The target is a CENP-V/GFA domain-containing protein from Gammaproteobacteria: MATYTASCMCESVSVEVEGDPVGMGICHCKVCRAWSASPVNGFALWPRDKMTIAKGEDQIESYTSSEDNQRAWCKQCGGHLYHIAGPLGMVDVYPSLIEDLEFKPGLHVNYENTIMPMKDGLPKFKDFPSDFGGSGETLPE

The starting binder is a nanobody, numbered sequentially along its chain: QVQLQESGGGLVQAGGSLRLSCAASGSVSDKRVMTWYRQAPGKQREWVATMLANGKVLYASSVEGRFTLSRDNAKNTVYLQMNSLKPEDTAVYYCNLFQVSGSYWGQGTQVTVSS

A model of the two together, with the target as the first chain:
Amino acid sequence: MATYTASCMCESVSVEVEGDPVGMGICHCKVCRAWSASPVNGFALWPRDKMTIAKGEDQIESYTSSEDNQRAWCKQCGGHLYHIAGPLGMVDVYPSLIEDLEFKPGLHVNYENTIMPMKDGLPKFKDFPSDFGGSGETLPE
Amino acid sequence: QVQLQESGGGLVQAGGSLRLSCAASGSVSDKRVMTWYRQAPGKQREWVATMLANGKVLYASSVEGRFTLSRDNAKNTVYLQMNSLKPEDTAVYYCNLFQVSGSYWGQGTQVTVSS
């Protein structure tokens, strides 16, 4: 059983996640792009209570959007840390912050909103897999 | 277009049990995700348990081993069996249903655990 650590750029905040992620992927949705200021958002999901704040809880600010989705960052450097996907009971601790976690995405979600098509052979879900409440429909690469 | 009706709340002594129900009606997808939350007065809403569309259940560690989430697909209903209740379990319990058409909330059912 592994424990992974993610830290913001200034290292004032660190979070830990216990165990391997239930899944890794690439999100193309407009909200993730606006949040990250990036053409895509790499994610790794754990059950919500597998994440703990290891350092700097008083330095964390957050924003809750619709449907109980909370995104958190360090108020000192602005570094983004995690996204609580409340309706799914999951948390995305951004894998780009976790040096000892190999990022091996298995799928793309919200591909209908892509601005950077990727021909990597992975499934391209229009929204998301049916197990997670999505339609399960895939799109061409 | 989806309505949720929670039931089964009430007053119970510490160590007791309650069974909450959340019945969904309307345009309910078989690919739905159903989640229980709770909110105590003056506190933030707390995630309790989630049943994914394939039937897999995830529990918050504060309730794991004491609460069991199950479902009856014929009735579009999930059940939260709450055993070994503690005063800190006192809250309004809310059911959420998530599917492609949106996220839907019930109105909540009160659970009060006396010491």

Every structure and binding effect described here is predicted by computation, not measured.

The binder starts against two stretches of the target. Its T35 and Y37 hydrogen-bond to the backbone of target P87 and G86, while F98 covers P87 and L88. Its K31, A53, N54 and V100 meet the target's S130–S135 loop. To one side, framework W47 and S61 reach target D49. Each variant is compared with the template, the best design so far.

Binder L52, in CDR2, grazes target D131, while V100, in CDR3, rests on G134 and S135 and shares a backbone hydrogen bond with G133. Do L52→Y and V100→L together weaken the interaction?

No, it is predicted to tighten greatly, and both mutations enter the template. Y52 hydrogen-bonds to the backbone of target L88 and packs on M90 and F132. L100 keeps the G133 bond and now lies against D127 and F128, and binder K31 gains a backbone bond to G133. The larger side chains probably fill unused space, though their contributions cannot be separated.

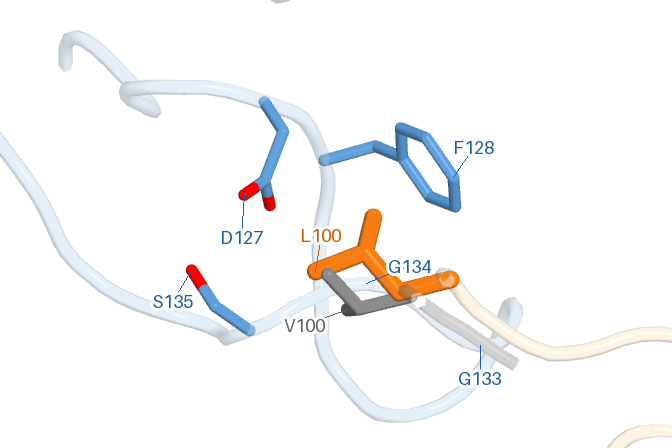
V100→L near target D127, F128 and G133–S135, with the old side chain gray, the new one orange and target residues blue. Throughout, dashed lines are the polar contacts of just the one model drawn; the text counts only contacts that most of the models share.

Binder V33, in CDR1, sits against target F132. Does V33→Y improve binding, or is it a liability?

It is a severe liability in the prediction, which finds no reliable pose. A tyrosine ring is probably too large for the space valine occupies.

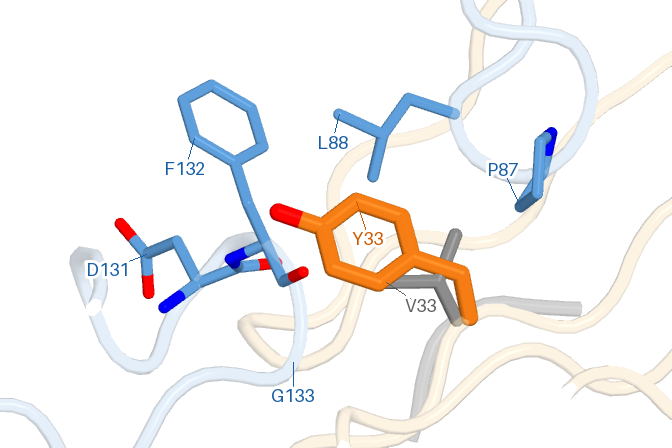
V33→Y overlaid on the template's pose, near target P87, L88 and D131–G133.

Binder F98, in CDR3, covers target P87, L88 and F128. Does F98→L represent an improvement in binding?

Yes, a predicted improvement, and L98 joins the template. It keeps P87 and L88, while binder Y37 and N96 now pack on target G86 and P87. The F128 contacts of positions 98 and 100 disappear, as does K31's bond to G133. A smaller hydrophobic residue may let the binder settle closer around P87.

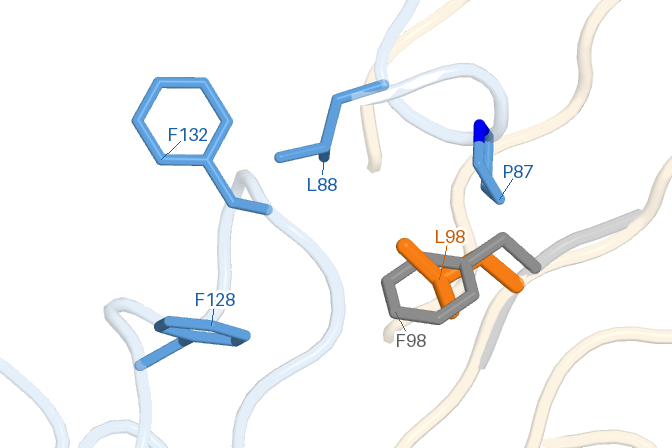
F98→L with target P87, L88, F128 and F132.

Binder L58, in CDR2, only brushes target P47 and M90, and Q99, in CDR3, skims G133. Might L58→M with Q99→A make this a weaker binder?

Not weaker, just equivalent in the model, so the template stays. M58 reaches target V22 and P47, while A99 still only skims G133. Neither change appears to matter much.

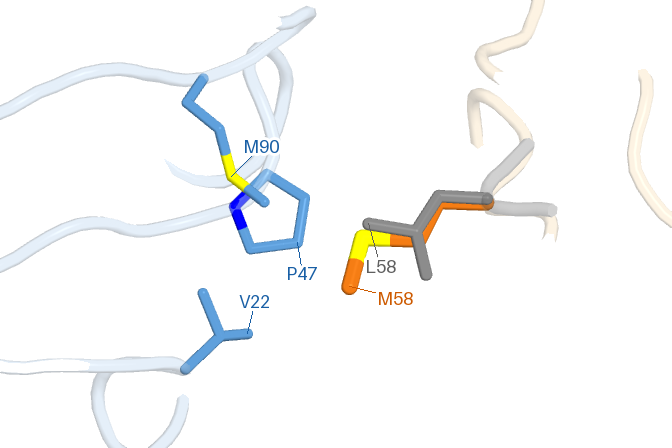
L58→M with target V22, P47 and M90.

Binder T35, in CDR1, hydrogen-bonds to the backbone of target P87, and N54, in CDR2, bonds to and leans on D131. Is the variant with T35→G and N54→G worth pursuing?

Not for binding, which is predicted to be about unchanged, and neither mutation is kept. G35 makes no lasting contact, while the backbones of binder G54 and A53 bond to target D131. A gain there could be masking a loss at 35, but the pairing leaves that open.

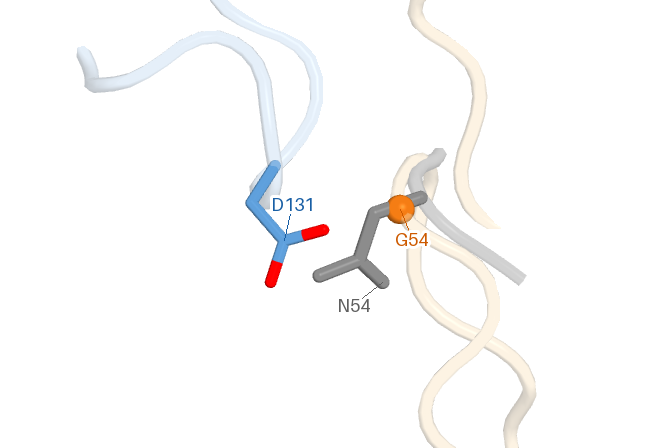
N54→G beside target D131.

Binder N54 therefore still holds target D131. Does N54→S weaken the interaction?

No, the modelled interaction tightens, and S54 enters the template. Both its hydroxyl and its backbone bond to target D131, binder A53 adds a backbone bond, and Y52 packs against the same residue. The short serine seems to let the loop gather around the carboxylate while still donating a hydrogen bond.

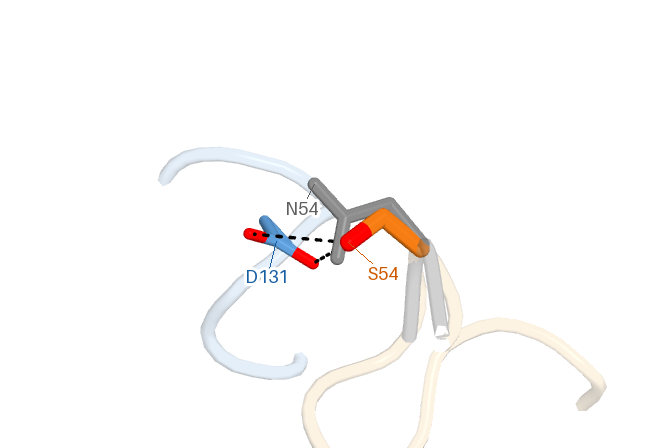
N54→S beside target D131.

Binder K31, in CDR1, lies along target S130 and S135 and bonds to the S135 backbone. Does K31→N help binding, or hurt it?

Neither; it is computed to be neutral and is not adopted. N31 keeps S130 and bonds to the backbone of target G134 instead. An uncharged hydrogen-bond donor apparently serves as well as lysine.

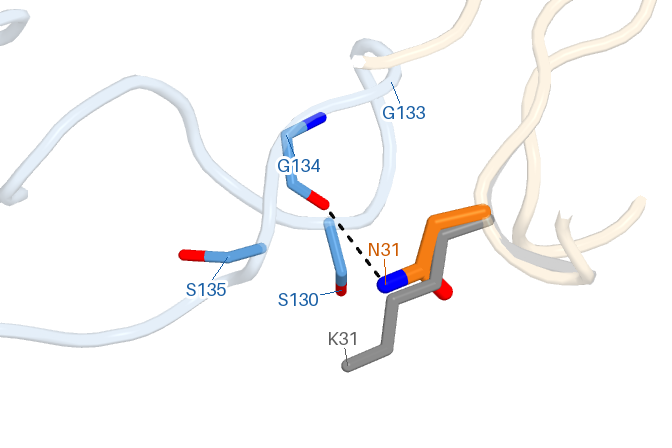
K31→N with target S130 and G133–S135.

With binder K31 still against target S130 and S135, is K31→E an improvement?

No, a large predicted regression, with no dependable pose. Since asparagine is tolerated, losing the positive charge is an unlikely explanation. More plausibly, glutamate cannot donate a side-chain hydrogen bond and is repelled by a loop carrying target D127 and D131.

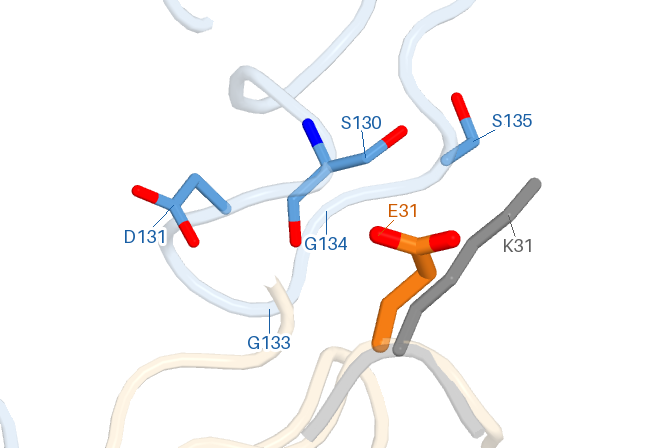
K31→E overlaid on the template's pose, near target S130, D131 and G133–S135.

Binder L58 has only glancing contact with target P47 and M90. Would L58→Y make this a weaker binder?

It is expected to be about equivalent, and leucine stays. Y58 packs on target V22, P47 and M90. There is evidently room for a ring, but the added contact brings no clear benefit.

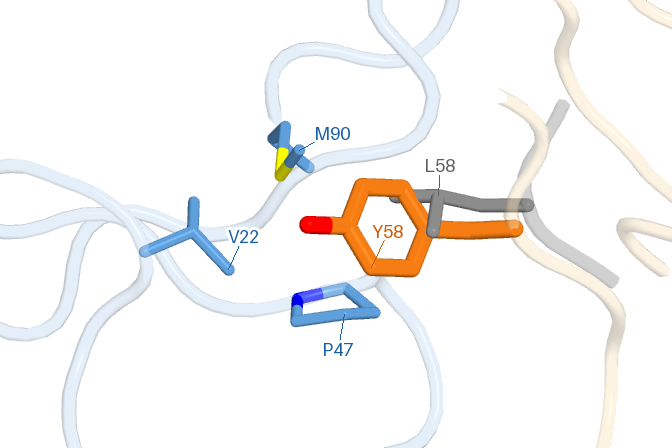
L58→Y with target V22, P47 and M90.

Binder T50, in CDR2, lightly touches target L88 and G89. Is T50→H worth pursuing?

No, it is predicted to bind far worse, and no convincing pose emerges. Threonine's light contact need not mean spare room: a rigid imidazole probably crowds this stretch of target backbone.

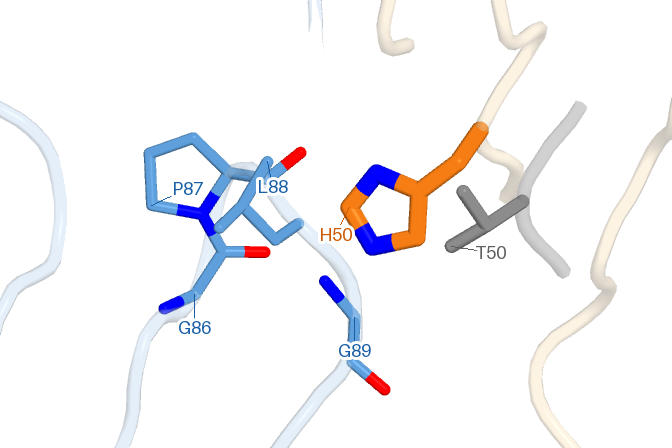
T50→H near target G86, P87, L88 and G89.

Binder S103, in CDR3, rests against target E67. Does S103→R weaken the interaction?

Yes, the prediction weakens sharply. R103 forms a salt bridge with target D68, bonds to the E67 backbone and packs on P87, and binder L58 gains contact with P47. However, binder T35 loses its bond to P87, Y37 its packing on G86, and W47 its contact with P47. The long side chain seems to win its charge pair by shifting the binder off more valuable contacts.

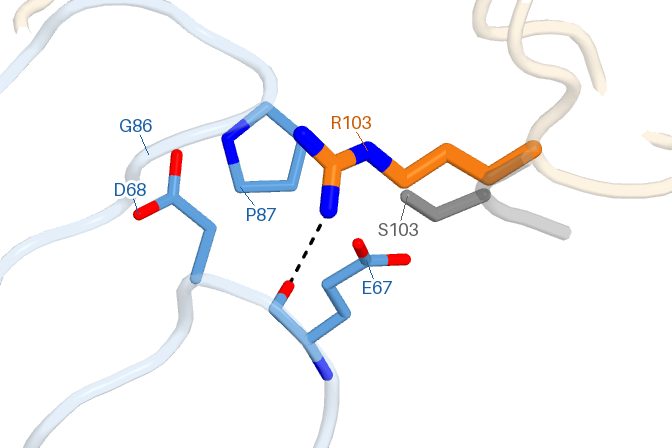
S103→R with target E67, D68, G86 and P87.

Binder T35 hydrogen-bonds to the backbone of target P87. Is T35→H a benefit or a liability?

It is a major predicted liability, leaving no trustworthy pose. Glycine was tolerated here alongside N54→G, so excess bulk is a likelier cause than the loss of threonine's bond.

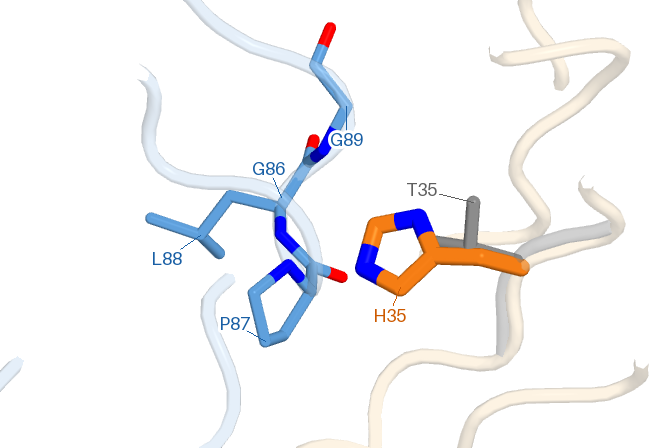
T35→H overlaid on the template's pose, near target G86–G89.

Binder L58 sits just within reach of target P47 and M90. Does L58→T represent an improvement?

No, a regression in the model. T58 has no persistent contact with the target. Shorter and more polar, it probably leaves uncovered a greasy patch that leucine, methionine and tyrosine can all reach.

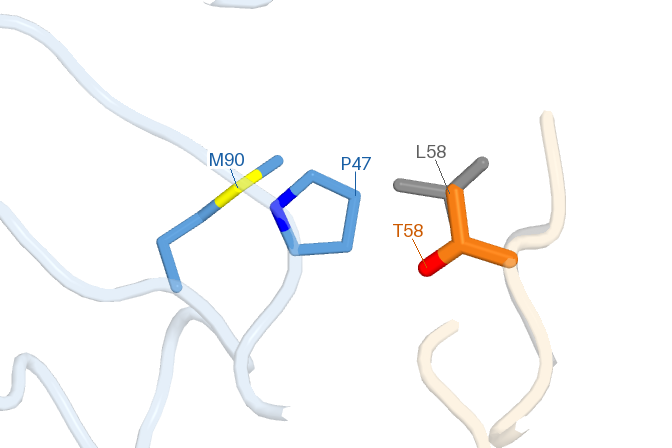
L58→T with target P47 and M90.

Binder S103 still lies against target E67. Might S103→K make this a weaker binder?

Yes, it is predicted to be weaker. K103 bonds to target S66 and packs on P87, while binder Y37 engages D68 and R45 forms a salt bridge with E67. Meanwhile binder Y37, W47 and N96 lose their packing on target G86, P47 and P87, respectively. As with arginine, new polar contacts appear to cost the binder its fit.

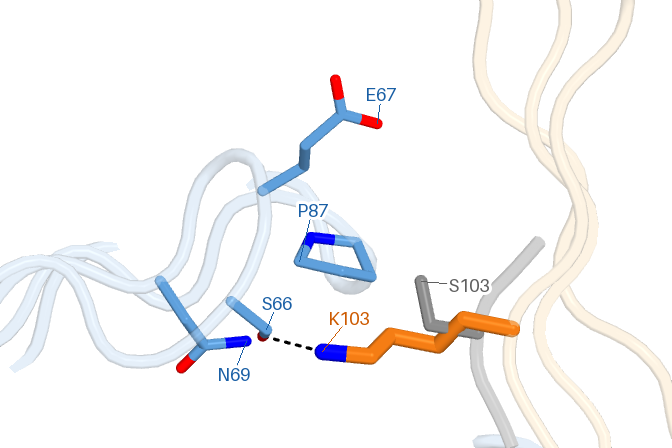
S103→K with target S66, E67, N69 and P87.

Given binder L58's faint contact with target P47 and M90, is L58→F worth pursuing?

Not for binding; the prediction hardly moves, and the template stands. F58 covers target V22, P47 and M90 as tyrosine does, suggesting that neither the ring nor tyrosine's hydroxyl adds much.

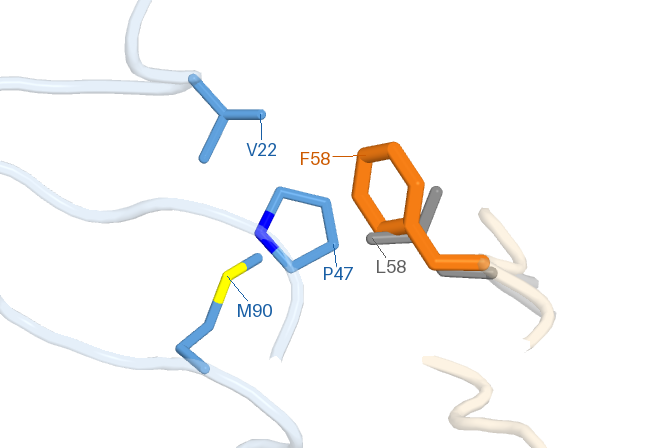
L58→F with target V22, P47 and M90.

Binder T35 retains its bond to the backbone of target P87. Does T35→M weaken the interaction?

Yes, drastically, according to the model, which cannot place the binder with confidence. Flexible methionine fares as poorly as rigid histidine, pointing again to a lack of space.

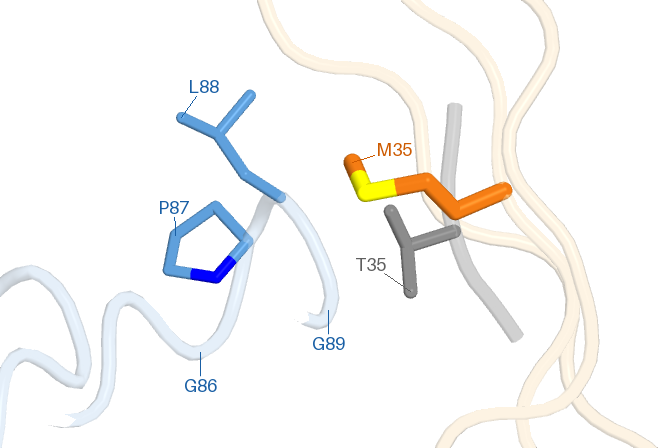
T35→M near target G86, P87, L88 and G89.

Binder L58 borders target P47 and M90. Does L58→D improve binding, or is it a liability?

It is a serious predicted liability, with no credible pose. Aspartate is short and charged, so it probably fails to cover this nonpolar patch and is costly to strip of water.

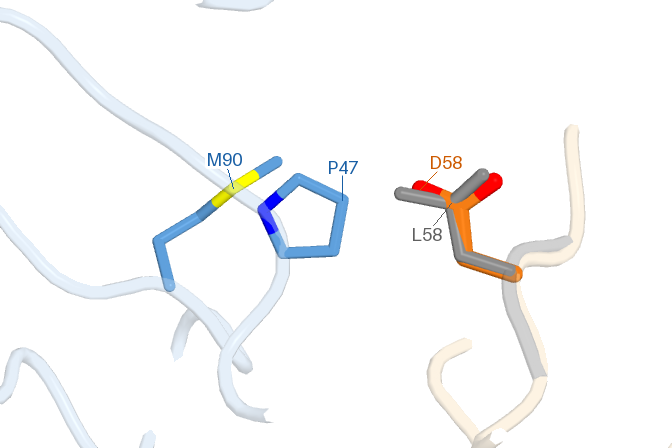
L58→D overlaid on the template's pose, near target P47 and M90.

The best design carries L52→Y, N54→S, F98→L and V100→L. It has a confidently modelled interface and is predicted to bind far better than the start: QVQLQESGGGLVQAGGSLRLSCAASGSVSDKRVMTWYRQAPGKQREWVATMYASGKVLYASSVEGRFTLSRDNAKNTVYLQMNSLKPEDTAVYYCNLLQLSGSYWGQGTQVTVSS

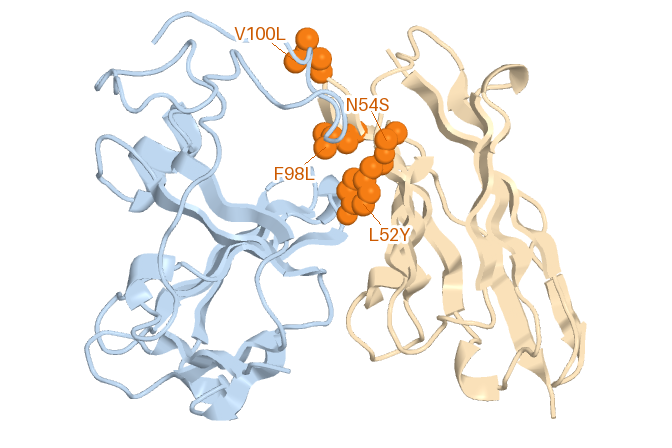
The final complex, with the target pale blue, the binder pale orange and the changed side chains as orange spheres.

The predictions favor a binder that fits closely around target G86–M90 while holding the D127–S135 loop. The first stretch takes hydrogen bonds from binder T35, Y37 and Y52, with leucine preferred to phenylalanine at 98 and W47 packing alongside. On the loop, the favored arrangement has serine at 54 bonding to target D131, V33 and Y52 against F132, and L100 pairing its backbone with G133; Y52 and L100 are supported only as a pair. Binder position 31 accepts lysine or asparagine, and 58 a sizeable, largely nonpolar side chain.

The predictions disfavor bulk at binder positions 33, 35 and 50, acids at 31 and 58, threonine at 58, and long basic residues at 103, even with acidic target residues close by.